The target is the PpiC domain of the chaperone SurA from Hahella chejuensis.

Target sequence: VEQSKVRHILVQQNELRDEIAAKKLIEEIYGKVQAGEDFAELAKAYSDDAVSAAAGGSLDWVNPGDMVPEFDQMMRETPVGAVSKPFQSTFGWHILQVQD

Starting antibody Fv, numbered sequentially along each chain: VH: EVQLVQSGAEVKKPGSSVKVSCKASGGSFRISVISWVRQAPGQGLEWMGGIFLVNGKPNYAQKFQGRVTITADESTSTAYMELSSLRSEDTAVYYCARFHGLTEHPEYSWGQGTLVTVSS VL: NFMLTQPHSVSESPGKTVTISCTRSSGSIRFNDVYWYQQRPGSAPTTVIYRNTHRASGVPDRFSGSIDSSSNSASLTISGLKTEDEADYYCQSEDSSLTYLVFGGGTKLTVL

The predicted pose of the binder on its target:
């Protein structure tokens, strides 16, 4: 079974943040990553995925089919080392980076 | 499959402490949270606290703040819950439960439970 | 913080359908996932439904979960009731940062 080492940042809507604000926030985070800010620190500060946020966004090694379809597809489309553009899943808005 | 195996039942005197272990085994991610939940006889489930395995950071329910200590040893994949200043109302089954993060089938795995009896 | 309220007990005949409600006291039910657990006497709880509507591995299709934003509640529905379904059922939700969990008070299901 082939695995991918992945980290991500998730932004969800909640009682204080609607869908438009969530999209805007993940786009701002993406811009910060592209400007050289540390992905792991941004994940700790901003990610709504509490489990991975504490680990700098790491999901560790992920098997094919473990993640929801939108995430799985973006993971496969993203070159090793690269950070994806913002994308949406049933959980909210993400950016991900394939690390290995 | 992830399994959670807890330490055995204990009988304790009032005023003492108990430390229950919860060993995770199987193909598990280190990116998880171990929660501790207790159930007194005939009562419902009560959350006590939890710990992020990746960094060892605990969170406690306000009711137990100051009496409960939750720790983890990543090298052995084992979490611990210690409850001090035991009283008779602390008699309960103590469960650990594990959350595996953002997957297609994220769900809690439960340990078998540890009966702690507090009596004189 | 918030509370989750369940009926204390429900009963129904074999083959029929029962619904167990779980009402959230504050904040919208739709923003924090709801889990459902089954507990038989003397046993640890086991997951039946995760993230509102998804059945855990090995759970029969006759179990289903739903949420209703208008009543701010979640529901566990069991169709085709069997005597083996007799158990206590708990709903559970959490804050999005996982800093606290809240359990409902539990519902005893009797199959008559």
């Amino acid at each position: 079974v082939e695995q991918s080492k992945v980290r991500h940042i998730l932004v969800q809507q909640n009682e204080l943040r609607d869908e438009i604000a969530a999209k805007k926030l993940i786009e701002e985070i993406y811009g910060k990553v592209q400007a050289g800010e540390d992905f792991a620190e941004l994940a700790k500060a901003y990610s709504d995925d509490a489990v991975s946020a504490a680990a700098g966004g790491s999901l560790d090694w992920v098997n094919p089919g473990d993640m929801v379809p939108e995430f799985d597809q973006m993971m496969r489309e993203t070159p090793v080392g690269a950070v994806s553009k913002p994308f949406q899943s049933t959980f909210g808005w993400h950016i991900l980076q394939v690390q290995d | 499959e992830v399994q959670l195996v807890q330490s055995g039942a204990e009988v304790k005197k009032p005023g003492s402490s108990v430390k229950v272990s919860c060993k995770a085994s199987g193909g598990s991610f280190r990116i998880s949270v171990i929660s501790w939940v207790r159930q007194a006889p005939g009562q419902g489930l009560e959350w006590m606290g939890g710990i992020f395995l990746v960094n060892g950071k605990p969170n406690y329910a306000q009711k137990f703040q100051g009496r409960v200590t939750i720790t983890a040893d990543e090298s052995t994949s084992t979490a611990y819950m210690e409850l001090s200043s035991l009283r008779s109302e602390d008699t309960a089954v103590y469960y650990c439960a594990r959350f595996h993060g953002l997957t297609e089938h994220p769900e809690y795995s439960w340990g078998q439970g540890t009966l702690v009896t507090v009596s004189s | 913080n918030f509370m989750l309220t369940q009926p204390h007990s429900v009963s129904e005949s074999p083959g029929k359908t029962v619904t167990i409600s779980c009402t959230r006291s504050s904040g919208s039910i739709r923003f924090n996932d709801v889990y459902w657990y089954q507990q038989r006497p003397g046993s640890a709880p086991t997951t039946v439904i995760y993230r509102n509507t998804h059945r855990a591995s090995g759970v029969p299709d006759r179990f289903s979960g739903s949420i209703d934003s208008s009543s701010n509640s979640a529901s566990l529905t069991i169709s085709g009731l069997k005597t083996e379904d007799e158990a206590d059922y708990y709903c559970q939700s959490e804050d999005s940062s996982l800093t606290y969990l809240v359990f409902g008070g539990g519902t005893k299901l009797t199959v008559l």

All structures and outcomes below are computational predictions, with no laboratory measurement behind them.

## Variant 1

Heavy-chain E104R is made in the starting design, which has no reliable pose from which to read the glutamate's contacts. Predicted affinity rises, and this becomes the working design. The arginine, in CDR-H3, hydrogen-bonds to the backbone of target L59 and W61 and lies against M67. It probably helps because it can donate hydrogen bonds to backbone carbonyls, which a glutamate side chain cannot.

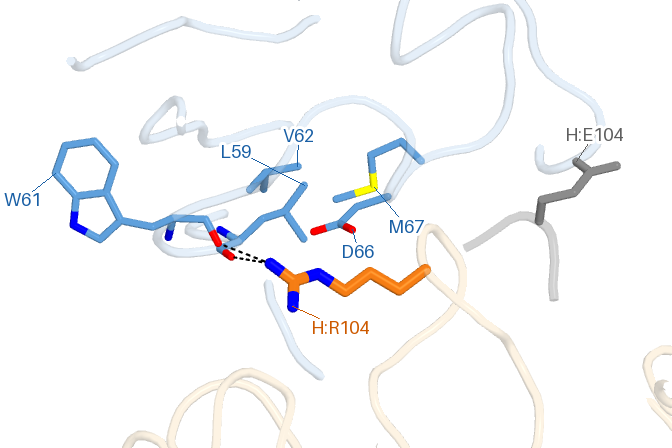
Heavy-chain E104R near target L59, W61 and M67, with the old binder laid onto the new pose, the old side chain gray, the new one orange and target residues blue. Each close-up shows one of several predicted models, with close polar atoms joined by dashes; the text goes by what most predictions agree on, which may be fewer bonds.

## Variant 2

Heavy-chain T103K is combined with light-chain F31Y, N32Y and E94S. Beforehand, the threonine touches target H8 and the phenylalanine covers the target's Q13–E15 loop, while the other two have no stable partner. Predicted affinity rises, and all four edits are kept.

Light-chain Y31 covers the same loop, and its CDR-L1 neighbour Y32 adds packing and a hydrogen bond to target E15. Heavy-chain K103 only grazes target D66 and F91. Heavy-chain R104 exchanges its bond to target L59 for a backbone-to-backbone bond with D66 and contact with P69. Light-chain R51 gains a bond to target T90, while heavy-chain L102 loses contact with target L10 and a backbone bond to D49. The added hold on E15 may contribute, but no edit is isolated.

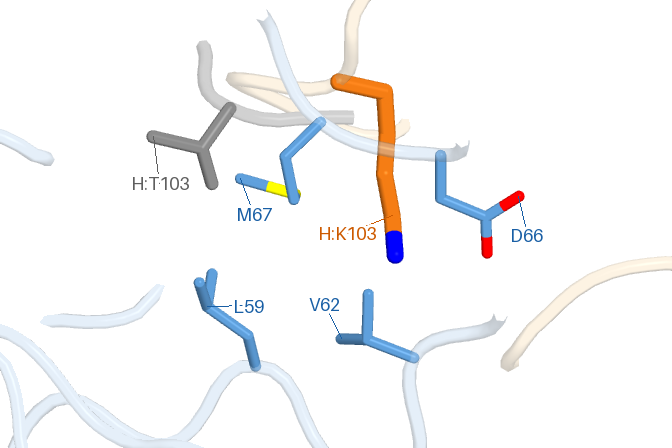
Heavy-chain T103K near target D66 and M67, with the old binder laid onto the new pose.

## Variant 3

Light-chain Y31F removes the hydroxyl from the ring covering target Q13, N14 and E15. Predicted affinity is essentially unchanged, and the working design keeps tyrosine. Phenylalanine covers the same residues, although light-chain R51 loses its bond to the backbone of target T90. The ring appears to matter more than the hydroxyl.

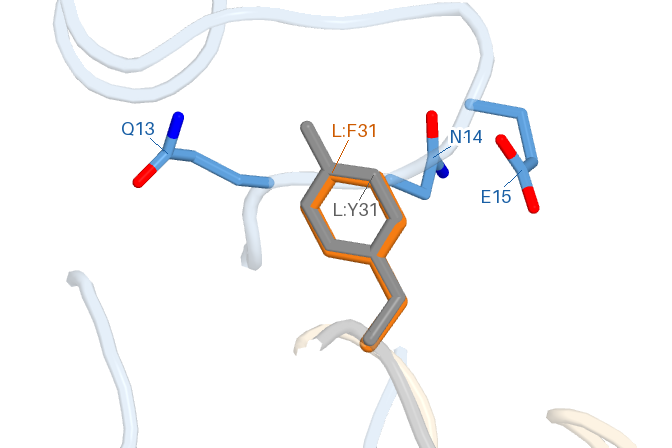
Light-chain Y31F beside target Q13, N14 and E15.

## Variant 4

Heavy-chain G101P replaces a CDR-H3 glycine that just brushes target V51. Predicted affinity falls, so glycine stays. Proline rests against V51, but heavy-chain F99 loses that same partner and light-chain L98 leaves target A50. The rigid ring may reshape the loop at its neighbours' expense.

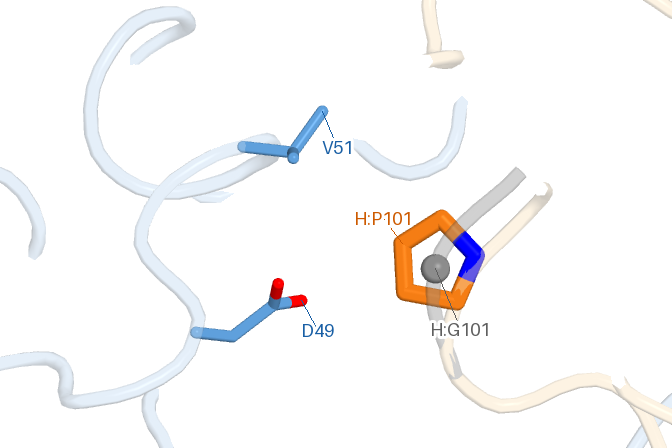
Heavy-chain G101P beside target D49 and V51.

## Variant 5

Light-chain Y31D substitutes aspartate for the ring lying across target Q13, N14 and E15. Predicted affinity falls sharply, and the edit is dropped. No reliable pose remains. Aspartate probably both removes a broad packing surface and brings a negative charge close to target E15.

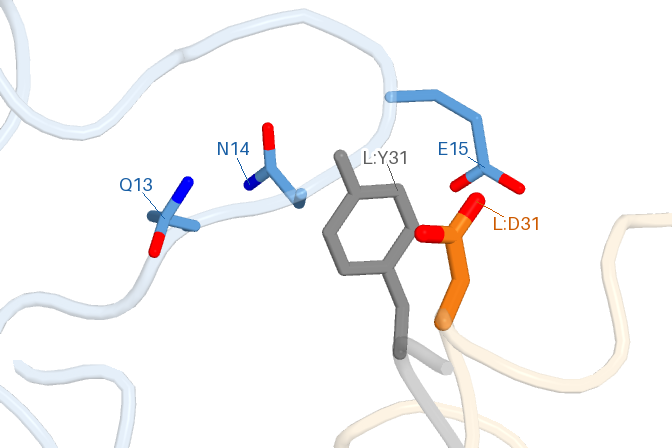
Light-chain Y31D near target Q13, N14 and E15, with the variant laid onto the earlier pose.

## Variant 6

Heavy-chain I31L, N55S and R104T accompany light-chain S96G. The isoleucine contacts target L59, while the asparagine and serine skim target A54 and A50, respectively. The arginine bonds to the backbone of target G65 and D66 and touches P69. A large fall in predicted affinity follows, and nothing is kept. The variant cannot be placed with confidence. Losing the arginine's reach is a plausible cause, given variant 1, but the other edits may share responsibility.

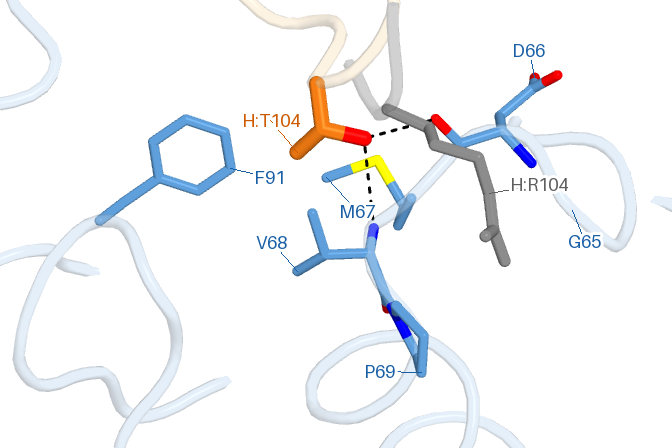
Heavy-chain R104T with target G65, D66 and P69.

## Variant 7

Light-chain S28F enlarges a CDR-L1 residue whose backbone hydrogen-bonds to target E15. Predicted affinity holds steady, and serine is retained. Phenylalanine preserves the bond and adds packing against E15. A backbone bond can survive a change of side chain, and the extra contact seems to add little.

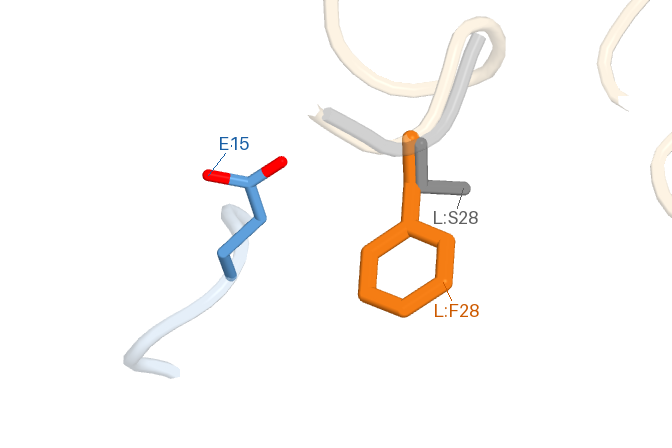
Light-chain S28F beside target E15.

## Variant 8

Heavy-chain G101F puts a bulky ring on the glycine that lightly touches target V51. Predicted affinity falls, and the edit is set aside. The ring makes only slight contact with target F91, and heavy-chain L102 shifts from target D49 toward L59 and M67. As with proline, heavy-chain F99 loses target V51 and light-chain L98 loses target A50. Glycine's small size or flexibility probably helps this loop settle.

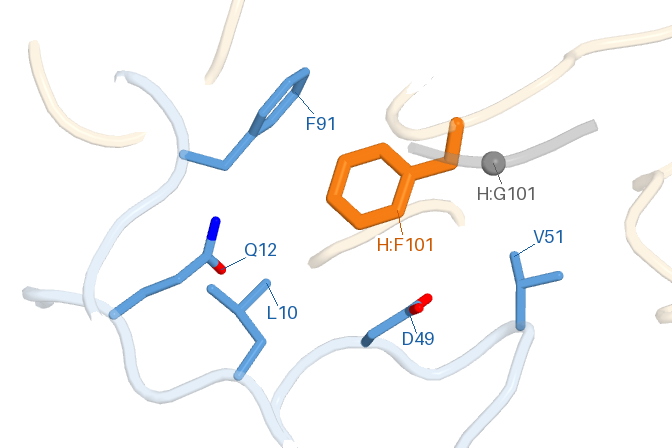
Heavy-chain G101F with target D49, V51 and F91.

## Variant 9

Heavy-chain H100V, L102M and R104K come with light-chain Y31S. The histidine has no stable contact, the leucine touches target D49 and F91, the arginine engages G65, D66 and P69, and the tyrosine covers Q13–E15. Predicted affinity falls steeply, leaving the working design as it is.

Valine also finds no partner, while methionine keeps the leucine's contacts and adds target H8 and L59. Lysine retains only the backbone bond to target D66. Serine loses the target loop, and light-chain Y32 loses its bond to E15. The losses probably outweigh methionine's added packing, though their shares cannot be separated.

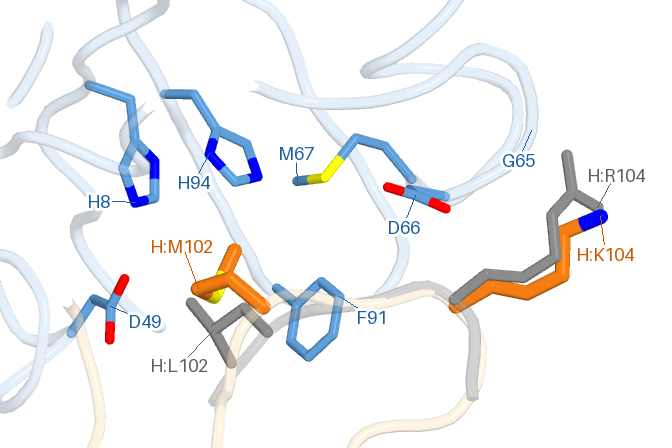
Heavy-chain L102M and R104K with target H8, D49, D66 and F91.

## Variant 10

Heavy-chain S32N, F99L and L102R are joined by light-chain Y31F. The serine grazes target V51 and the phenylalanine rests on it, while the leucine meets target D49 and F91 and the tyrosine covers Q13–E15. The fall in predicted affinity is large, and the set is discarded. No dependable pose emerges. Because light-chain Y31F alone is neutral, the heavy-chain edits are likelier causes, perhaps through lost packing or a charge placed against target F91.

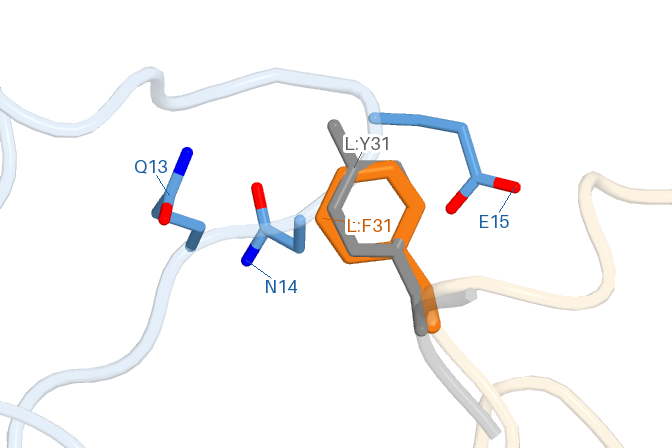
Light-chain Y31F near target Q13, N14 and E15, with the variant laid onto the earlier pose.

## Variant 11

Heavy-chain L102I and K103F are paired with light-chain R51H. The leucine contacts target D49 and F91, and the lysine skims D66 and F91. The CDR-L2 arginine bonds to target T90 and lies against F91. Predicted affinity stays about level, and the edits are not adopted.

The new phenylalanine nestles among target H8, L10, D49, M67, F91 and H94, but isoleucine and histidine keep only F91. Heavy-chain R104 gives up its bond to target D66 and contact with P69, returning to the L59 and W61 backbone. The new packing may simply offset what is lost.

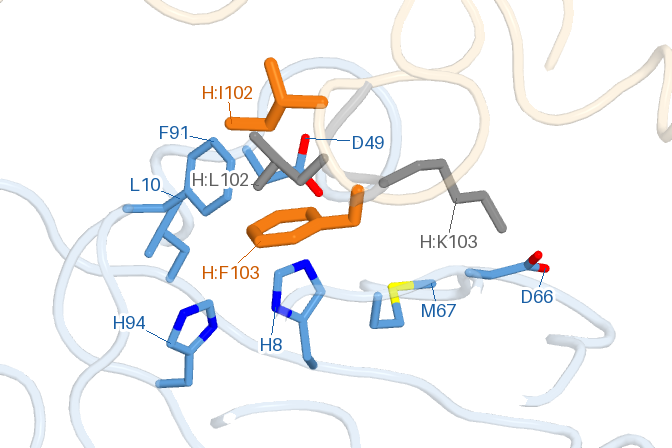
Heavy-chain K103F and L102I with target H8, L10, M67, F91 and H94.

## Variant 12

Heavy-chain F99L shrinks the CDR-H3 side chain resting on target V51. Predicted affinity falls, so phenylalanine remains. Leucine makes no lasting contact, and light-chain R51 loses its hydrogen bonding to target T90. Hydrophobicity alone seems insufficient here without the ring's reach.

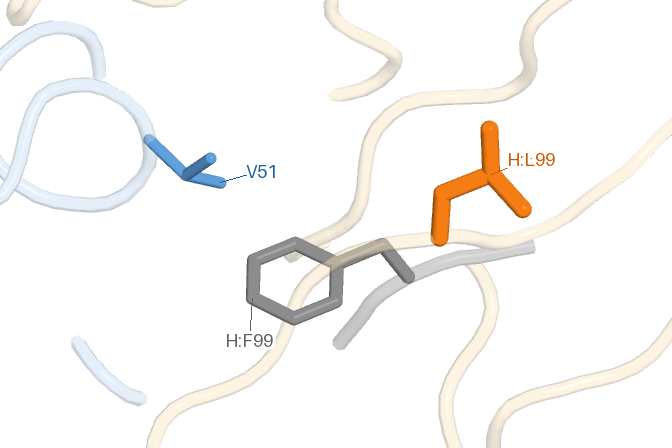
Heavy-chain F99L beside target V51.

## Variant 13

Heavy-chain V33M and F52I are made with light-chain S97G. The CDR-H1 valine brushes target V51, the CDR-H2 phenylalanine covers A50 and V51, and the CDR-L3 serine grazes A50. Predicted affinity rises, making this the working design.

Methionine has no stable target contact, while isoleucine and glycine keep their predecessors' partners. The gains appear in CDR-H3, where heavy-chain L102 now meets target M67 and heavy-chain K103 settles against D66. Less bulk around target A50 and V51 may let the antibody seat better, but no single edit can be credited.

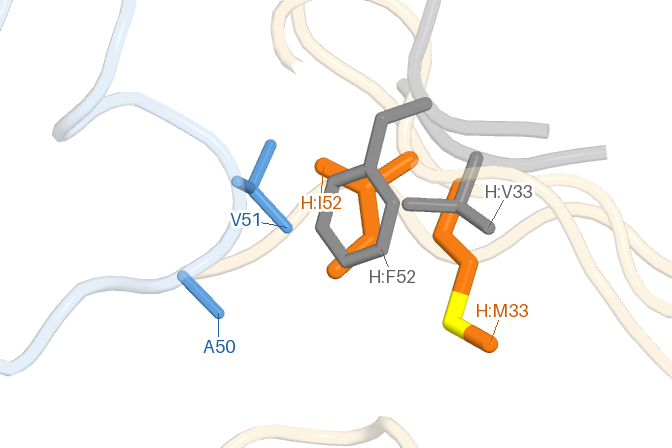
Heavy-chain F52I and V33M with target A50 and V51.

## Variant 14

Heavy-chain I31L and K103N accompany light-chain G27N and G97I. The isoleucine touches target V51 and L59, the lysine forms a salt bridge with D66, and the glycines skim E15 and A50, respectively. Predicted affinity falls sharply, and none is carried forward.

Heavy-chain L31 trades target V51 for D60, and heavy-chain N103 makes only glancing contacts. Light-chain N27 still skims target E15, while light-chain I97 meets target D48. The lost salt bridge and altered packing around target A50 and V51 are both plausible causes.

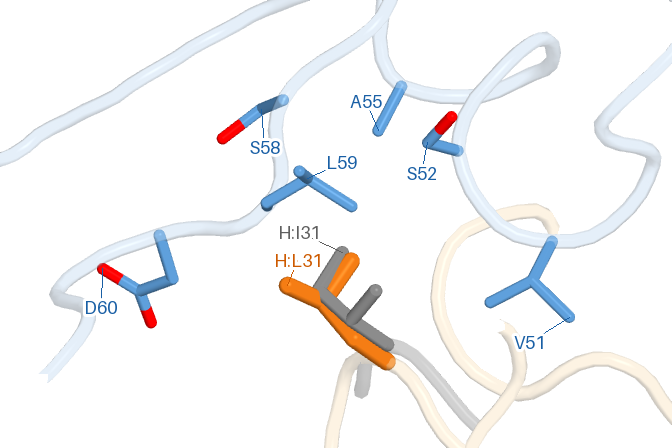
Heavy-chain I31L with target V51, L59 and D60.

## Variant 15

Heavy-chain I52F and K103T come with light-chain Y31F and S94D. The isoleucine contacts target A50 and V51, the lysine pairs with D66, the tyrosine covers Q13–E15, and the serine has no stable partner. Predicted affinity falls, and the working design stands.

Both phenylalanines preserve the earlier contacts, and aspartate finds none. Threonine replaces the salt bridge with a backbone bond to target V68, and light-chain L98 leaves target A50. Losing the charge pair may contribute, although it is not tested alone.

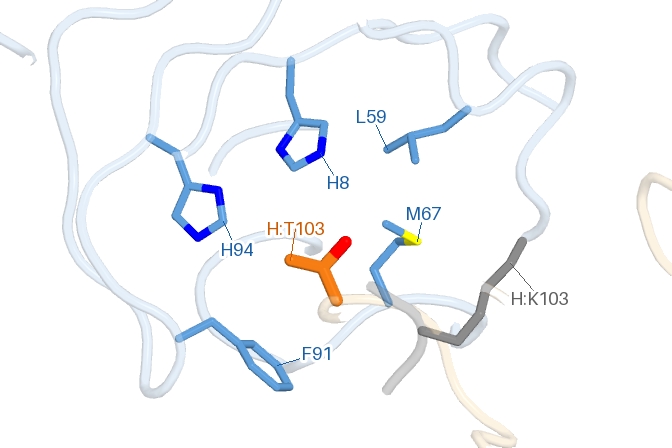
Heavy-chain K103T near target H8, M67 and F91, with the old binder laid onto the new pose.

## Variant 16

Heavy-chain G101P and K103T are combined with light-chain Y31F. In the working design, the glycine brushes target F91, the lysine pairs with D66 and the tyrosine covers Q13–E15. The result is a fall in predicted affinity, and the edits are dropped. Proline contacts target V51 and phenylalanine keeps the loop, but threonine only grazes D66–V68. Heavy-chain L102 gains a backbone bond to target V68, which apparently cannot offset a stiffer loop and the missing salt bridge.

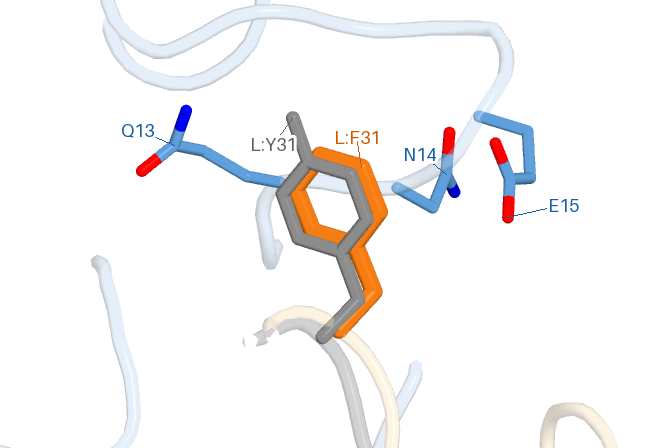
Light-chain Y31F beside target Q13, N14 and E15.

## Final design and target preferences

Variant 13 is the best overall, with predicted affinity far above the start and a moderately confident modelled interface. It carries heavy-chain V33M, F52I, T103K and E104R, and light-chain F31Y, N32Y, E94S and S97G.

Final sequence: VH: EVQLVQSGAEVKKPGSSVKVSCKASGGSFRISMISWVRQAPGQGLEWMGGIILVNGKPNYAQKFQGRVTITADESTSTAYMELSSLRSEDTAVYYCARFHGLKRHPEYSWGQGTLVTVSS VL: NFMLTQPHSVSESPGKTVTISCTRSSGSIRYYDVYWYQQRPGSAPTTVIYRNTHRASGVPDRFSGSIDSSSNSASLTISGLKTEDEADYYCQSSDSGLTYLVFGGGTKLTVL

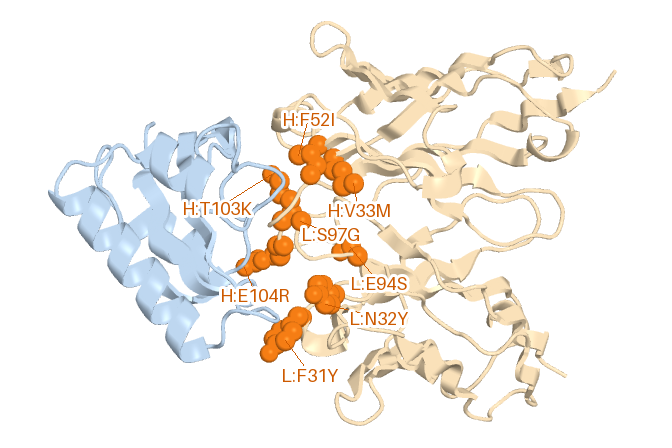
The whole final complex, with the target pale blue, the binder pale orange and side chains that differ from the start as orange spheres.

The predictions favor hydrophobic packing around target A50 and V51, supplied by heavy-chain I31, I52 and F99 and light-chain L98, with phenylalanine preferred to leucine at heavy-chain 99. Heavy-chain V54 extends this surface to target A54 and A55, and heavy-chain L102 lies against target H8, L59, M67 and F91. They also favor glycine at heavy-chain 101 and arginine at 104, near target D66 and P69. Lysine at heavy-chain 103 complements D66, though its support comes only from combined edits.

Against the target's Q13–E15 loop, the predictions favor tyrosine or phenylalanine at light-chain 31. Light-chain S28 and Y32 hydrogen-bond to target E15, and light-chain R51 to target T90. The clearest changes to avoid are aspartate at light-chain 31, proline or a bulky ring at heavy-chain 101, and loss of the ring at heavy-chain 99. Added contacts tend to bring no predicted benefit when they displace this existing packing.